The target is a bacterial VapC family toxin from a type II toxin-antitoxin system. Its binding site is mostly helical, with flanking loops.

Target sequence: MKEYLLDTHTFLWSVSEPSKLSEKASEIIRDVSNVLYLSSASVWEIVIKHSLNRLEKTRHIEDIREFINDCIVQLQVTPLAITVADVLELSKLPYIHKDPFDRILVAQARVHDLTIITKDSSISRYKVRMVW

Starting minibinder, 68 residues: RFVFNFRFMFEVFMERLERARATGTPEEVRHYALQFLRVFRRRLRRGDLDPDDREYFREFEKFIESII

Predicted complex (target, then binder):
Amino acid sequence: MKEYLLDTHTFLWSVSEPSKLSEKASEIIRDVSNVLYLSSASVWEIVIKHSLNRLEKTRHIEDIREFINDCIVQLQVTPLAITVADVLELSKLPYIHKDPFDRILVAQARVHDLTIITKDSSISRYKVRMVW
Amino acid sequence: RFVFNFRFMFEVFMERLERARATGTPEEVRHYALQFLRVFRRRLRRGDLDPDDREYFREFEKFIESII
């Protein structure tokens, strides 16, 4: 049993477009012995971008709460709340890129000793485990 | 348009169901099955289910109802 943190795109692709997952990411997500976490930061990112019409594929969705809850249930992910300890870990991260949602995911992965499932190569610039 | 992919989630569901049968109770099996059905029925009503998967979903309903 291993514990993984989904990035926002990986979470959405798992629900809707699993063909965009790597073979390795798909294998990890299908293995029900693994624990898959979804950060509140990813939920926040989806909600914000949906409100701003910046997630084009979700533009037709009128009930974003129902949508997100259905995704969580369908994929059987465990929500991961953001703690003060998680936020304080940001002070140890260099400002390599500007995406605050990705920075929180890196911080949480370090605090909770998780491997991030992500295609985003910019994450590899932090000292954190990732897989794709 | 975002659509829910039934086939991938059905594969994950079947593996979880088999584990619940091996180690759980009939009530746990029923709980997982009903929860999964509720989500996909909702997505079908919202028009968010992949059109190619609608036939598979109908077979899924029959299968799950036969075992709960």

All structures and binding effects described here are computed predictions rather than measurements. The binder's N-terminal loop lies against target Val15, Ser16 and Phe67. Helix 1 passes target Pro18, Arg30 and Val32, and helix 2 faces target Glu66, Asp70, Val73 and Gln74. Mutations always refer to the binder, and each mutant is built from and compared with the current lead, initially the starting design.

Introducing R16E+Q35L+F40L is predicted to impair binding severely. Binder Arg16 originally hydrogen-bonds to target Gln76, while Gln35 and Phe40 meet target Val73 and Gln74, respectively. The mutant cannot be placed reliably, so its new contacts are unknown.

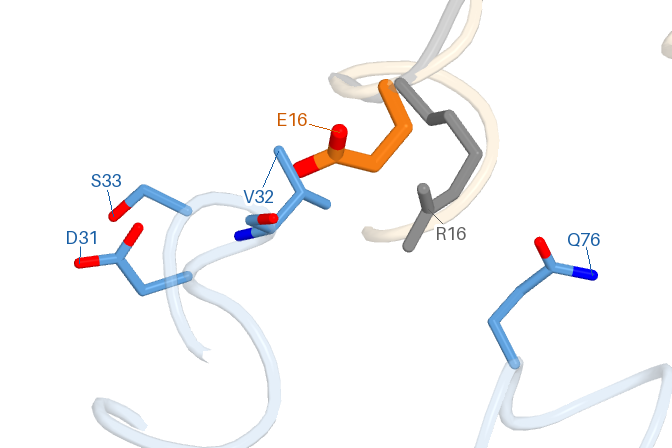
R16E overlaid on the earlier pose near target Val32 and Gln76, with the old side chain gray, the new one orange and target residues blue. Here and below, any dashes link polar atoms that lie close in one sampled model; the text goes by what most predictions agree on, which may be fewer bonds.

Next to the current lead, F8V+V12M+R16N is predicted to bind far worse. Its placement is also uncertain. Valine may be too short to replace the Phe8 ring against target Pro18, Ile29 and Arg30, although the neighbors of target Arg30 and Gln76 at positions 12 and 16 change too.

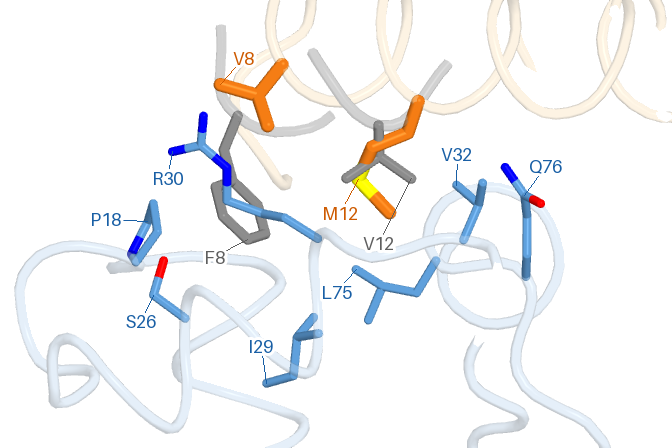
F8V and V12M with target Pro18, Ile29 and Arg30.

The binder bearing R1I+F4L+R19K is expected to hold the target less well, and it yields no dependable model. Binder Arg1 is peripheral and Arg19 adjoins target Val32 and Ser33. Phe4 rests against target Val15, Phe67 and Cys71, a nonpolar patch that leucine might cover less fully.

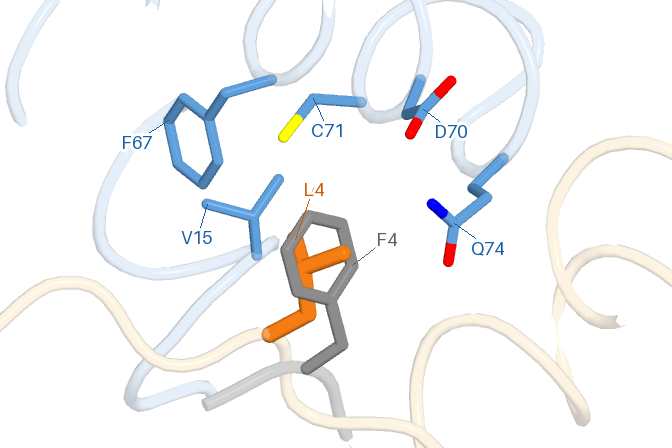
F4L with target Val15, Phe67 and Cys71.

For V3K+M9A+R16H, the computed verdict is strongly stabilizing for binding. Binder Ala9 retains methionine's contacts with target Gln74 and Leu75, His16 stays against target Val32 and Gln76 without the hydrogen bond, and Lys3 only grazes the target. The loop rearranges: Phe2 loses its backbone bond to target Lys57, while Phe4 gains target Ser16, Lys57 and Thr58. Smaller side chains may let helix 1 seat better, but no mutation is isolated. This mutant becomes the current lead.

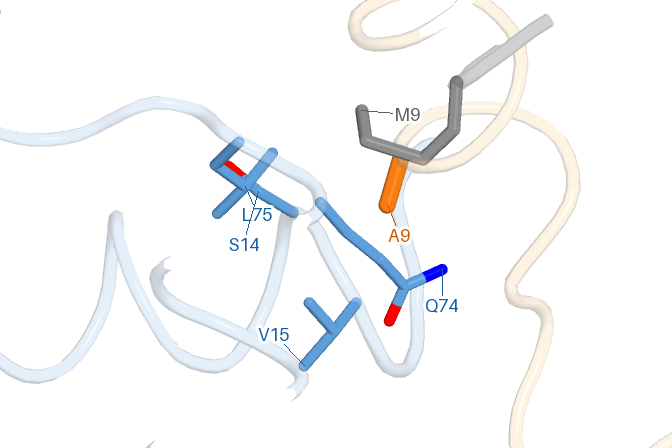
M9A with target Gln74 and Leu75.

E15R+V39I is predicted to favor complex formation. Binder Ile39 keeps target Asp70 and Val73 but leaves Gln74, and its extra carbon may suit the valine surface. Arg15 lies against target Arg30, which glutamate hardly reached, so added contact may offset the like charges. Both mutations are carried forward.

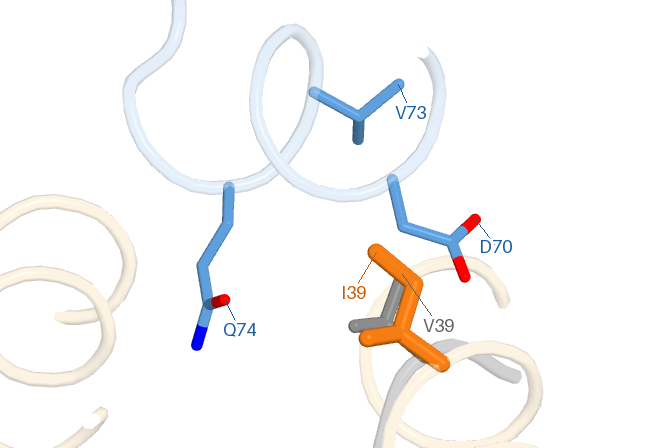
V39I with target Asp70, Val73 and Gln74.

Introducing F8I+R42E+R43W sharply weakens predicted binding, leaving no trustworthy pose. It removes the Phe8 ring and the hydrogen bond from Arg43 to target Gln74. It also replaces Arg42, which forms salt bridges with target Glu66 and Asp70, with an acid likely to repel them.

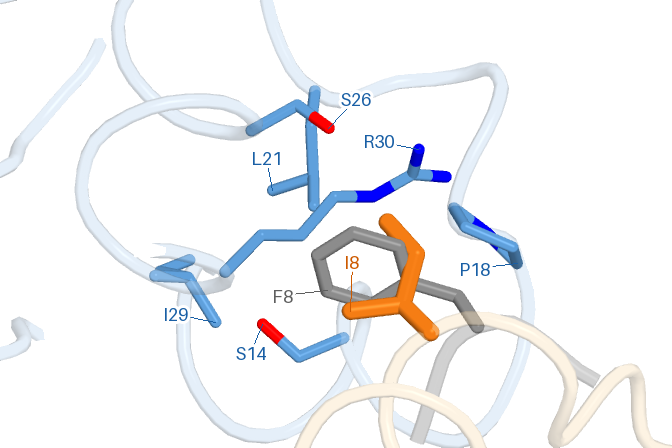
F8I with target Pro18, Leu21, Ile29 and Arg30.

Compared with the current lead, R1H+F36M binds worse in the model. Both positions gain contacts, His1 with target His60 and Met36 with target Gln74. However, binder Lys3 leaves His60 and Arg38 loses a salt bridge to target Asp70, which may outweigh those gains.

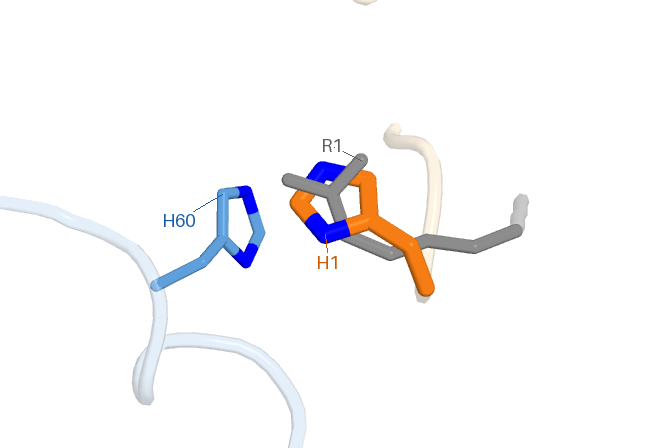
R1H with target His60.

The binder carrying E11D+Y32F+Y56T is expected to hold the target better. The shorter Asp11 preserves the salt bridge to target Arg30, Phe32 stays against target Gln76 without tyrosine's hydrogen bond, and position 56 remains off the interface. Binder Phe2 gains target Ser16 and Phe67, and Phe40 gains target Gln74, while Lys3 and Phe4 shed contacts. The benefit may therefore be indirect. This mutant becomes the current lead.

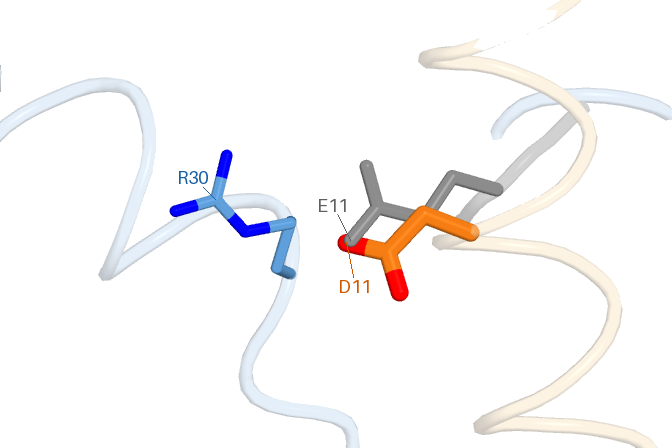
E11D with target Arg30.

E27A+L34E is computed to destabilize binding. Neither helix 2 position touches the target consistently before or after mutation, so contacts do not explain the result.

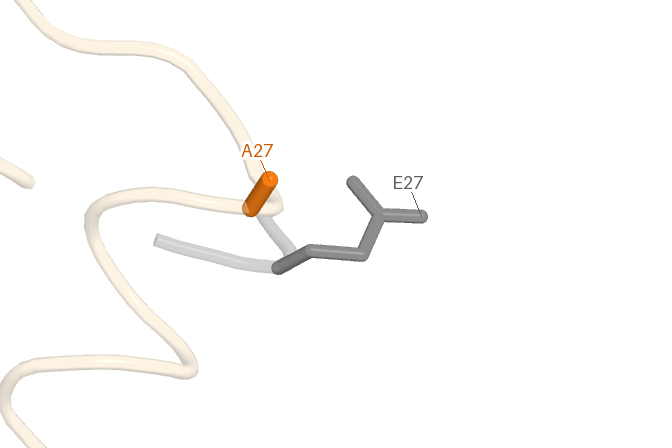
E27A, with no target residue close enough to be drawn.

V12I+F36M+R41Q is predicted to disfavor the complex strongly. Binder Ile12 keeps target Arg30 and adds Leu75, Met36 reaches target Val73 and Gln74, and position 41 makes no steady contact. Crowding is possible but unproven. F36M again accompanies a loss despite adding contacts.

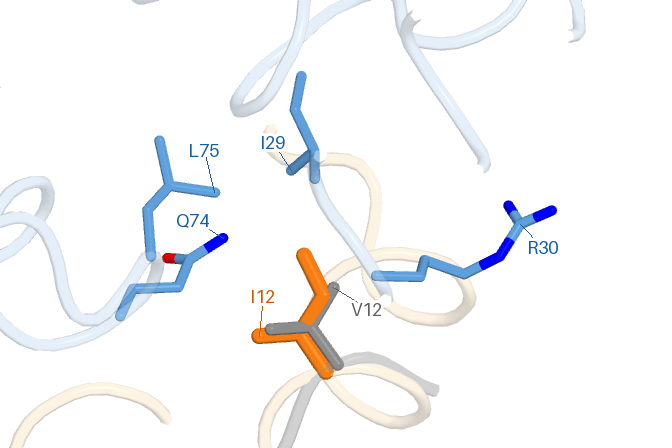
V12I with target Arg30 and Leu75.

Introducing F8W+R15D greatly impairs modelled binding. Binder Trp8 occupies phenylalanine's site, adds target Ser26 and hydrogen-bonds to the backbone of target Ser14. Asp15 replaces a like-charge pairing with a salt bridge to target Arg30. These apparently favorable contacts do not account for the loss, though the larger ring may strain the fit.

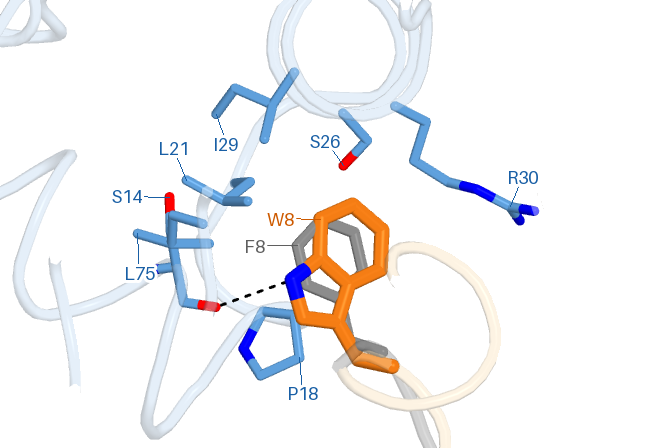
F8W with target Ser14, Pro18, Ser26 and Arg30.

Beside the current lead, F2Q+H16I+F40N is predicted to bind much worse. Binder Gln2 trades phenylalanine's contacts with target Ser16, Lys57, Thr58, Ile61 and Phe67 for a backbone hydrogen bond with target His60. Asn40 scarcely reaches target Gln74, whereas Ile16 keeps histidine's partners. Losing aromatic surface is a plausible cause.

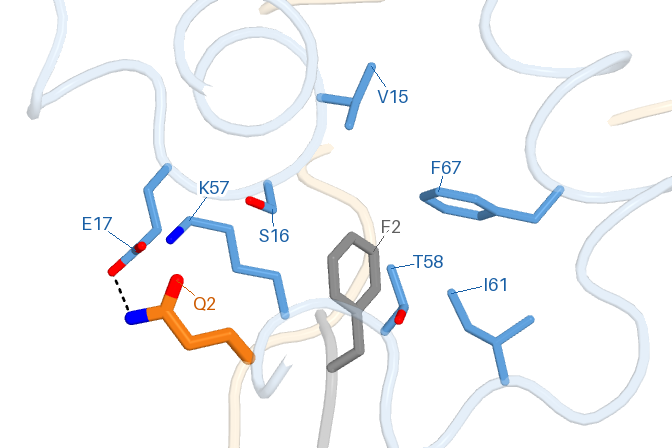
F2Q with target Lys57, Thr58, Ile61 and Phe67.

The binder with Q35R+I39F is expected to hold the target far less well. Arg35 remains on target Val73, but Phe39 shifts from that valine to target Gln74, which binder Ala9 and Phe40 both lose. The ring may displace its neighbors where the more compact valine and isoleucine fit.

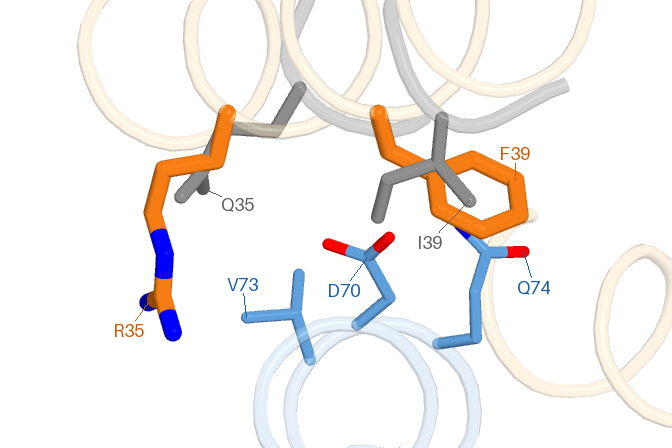
I39F and Q35R with target Asp70, Val73 and Gln74.

For K3V+N5L+R42Q, the computed effect on binding is strongly destabilizing. Position 3 is marginal either way. Binder Leu5 loses asparagine's backbone hydrogen bond to target Val15, and neutral Gln42 gives up the salt bridges to target Glu66 and Asp70. Phe6 moves onto the target as Phe2 loses contacts, suggesting a displaced loop.

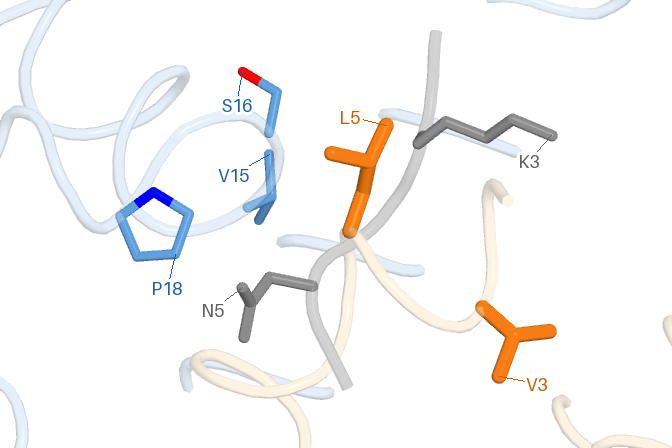
N5L and K3V with target Val15, Ser16 and Pro18.

E18R+P26R+F32R is predicted to disfavor complex formation. Binder positions 18 and 26 stay off the interface, and Arg32 exchanges ring contact with target Gln76 for a hydrogen bond. Phe2 loses target Phe67 and Phe40 loses target Gln74, contacts that appeared alongside Y32F. Position 32 may thus prefer a nonpolar ring.

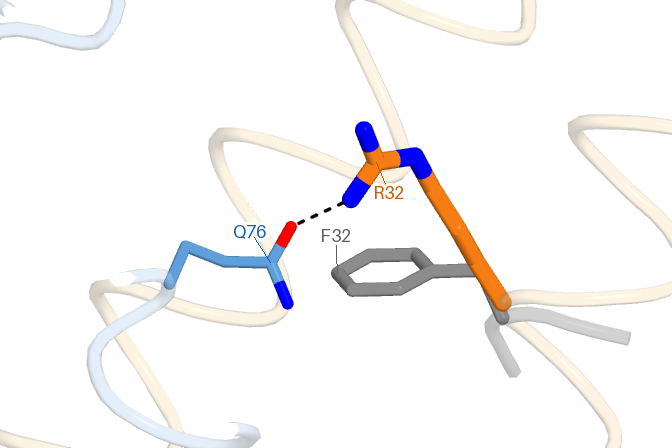
F32R with target Gln76.

Introducing N5A+R43S markedly weakens predicted binding. Binder Ala5 still touches target Pro18 but, like Leu5, lacks the backbone bond to target Val15. Asparagine may shape the loop to permit that bond. The short Ser43 also loses arginine's hydrogen bond to target Gln74.

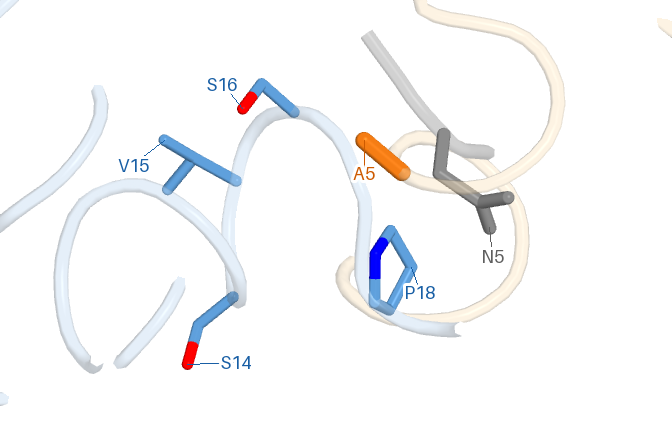
N5A with target Val15, Ser16 and Pro18.

Relative to the current lead, F2H+F8Y is predicted to bind worse. Binder His2 keeps none of phenylalanine's steady contacts. Tyr8 hydrogen-bonds to target Ser26 but leaves Arg30, and both the Asp11 salt bridge and the Asn5 backbone bond disappear. The new polar bonds apparently do not compensate.

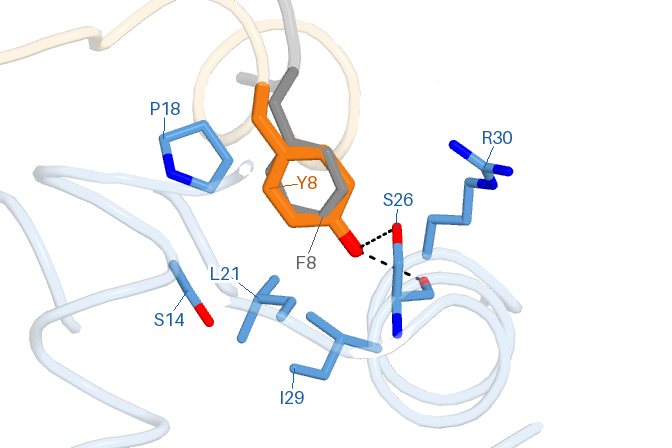
F8Y with target Ser26, Ile29 and Arg30.

The best design overall is V3K+M9A+E11D+E15R+R16H+Y32F+V39I+Y56T. It has a confidently modelled interface and is predicted to bind far better than the starting design.

Final sequence: RFKFNFRFAFDVFMRHLERARATGTPEEVRHFALQFLRIFRRRLRRGDLDPDDRETFREFEKFIESII

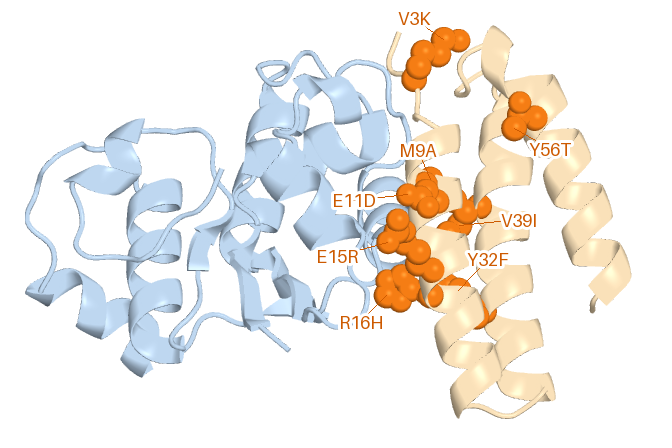
The final complex, with the target pale blue, the binder pale orange and side chains that differ from the start as orange spheres.

Because every mutant combines mutations, preferences at single positions are inferences. The predictions favor phenylalanine at binder position 2, against target Ile61 and Phe67, and at position 8, among target Pro18, Leu21, Ile29 and Arg30. Every mutant replacing either ring fares worse. They also favor keeping Phe4 against target Phe67, Phe40 against target Gln74, and Asn5 with its backbone bond to target Val15.

Compact side chains appear to suit binder positions 9, 12 and 39, with His16 and Phe32 beside target Gln76. The favored polar pattern is an acid at position 11 for target Arg30, Arg42 for target Glu66 and Asp70, and Arg43 for target Gln74. Arg46, never mutated, also pairs with Glu66. The predictions argue against methionine at 36, an aromatic ring at 39, removing the charge at 42, and trading aromatic contact for an extra hydrogen bond.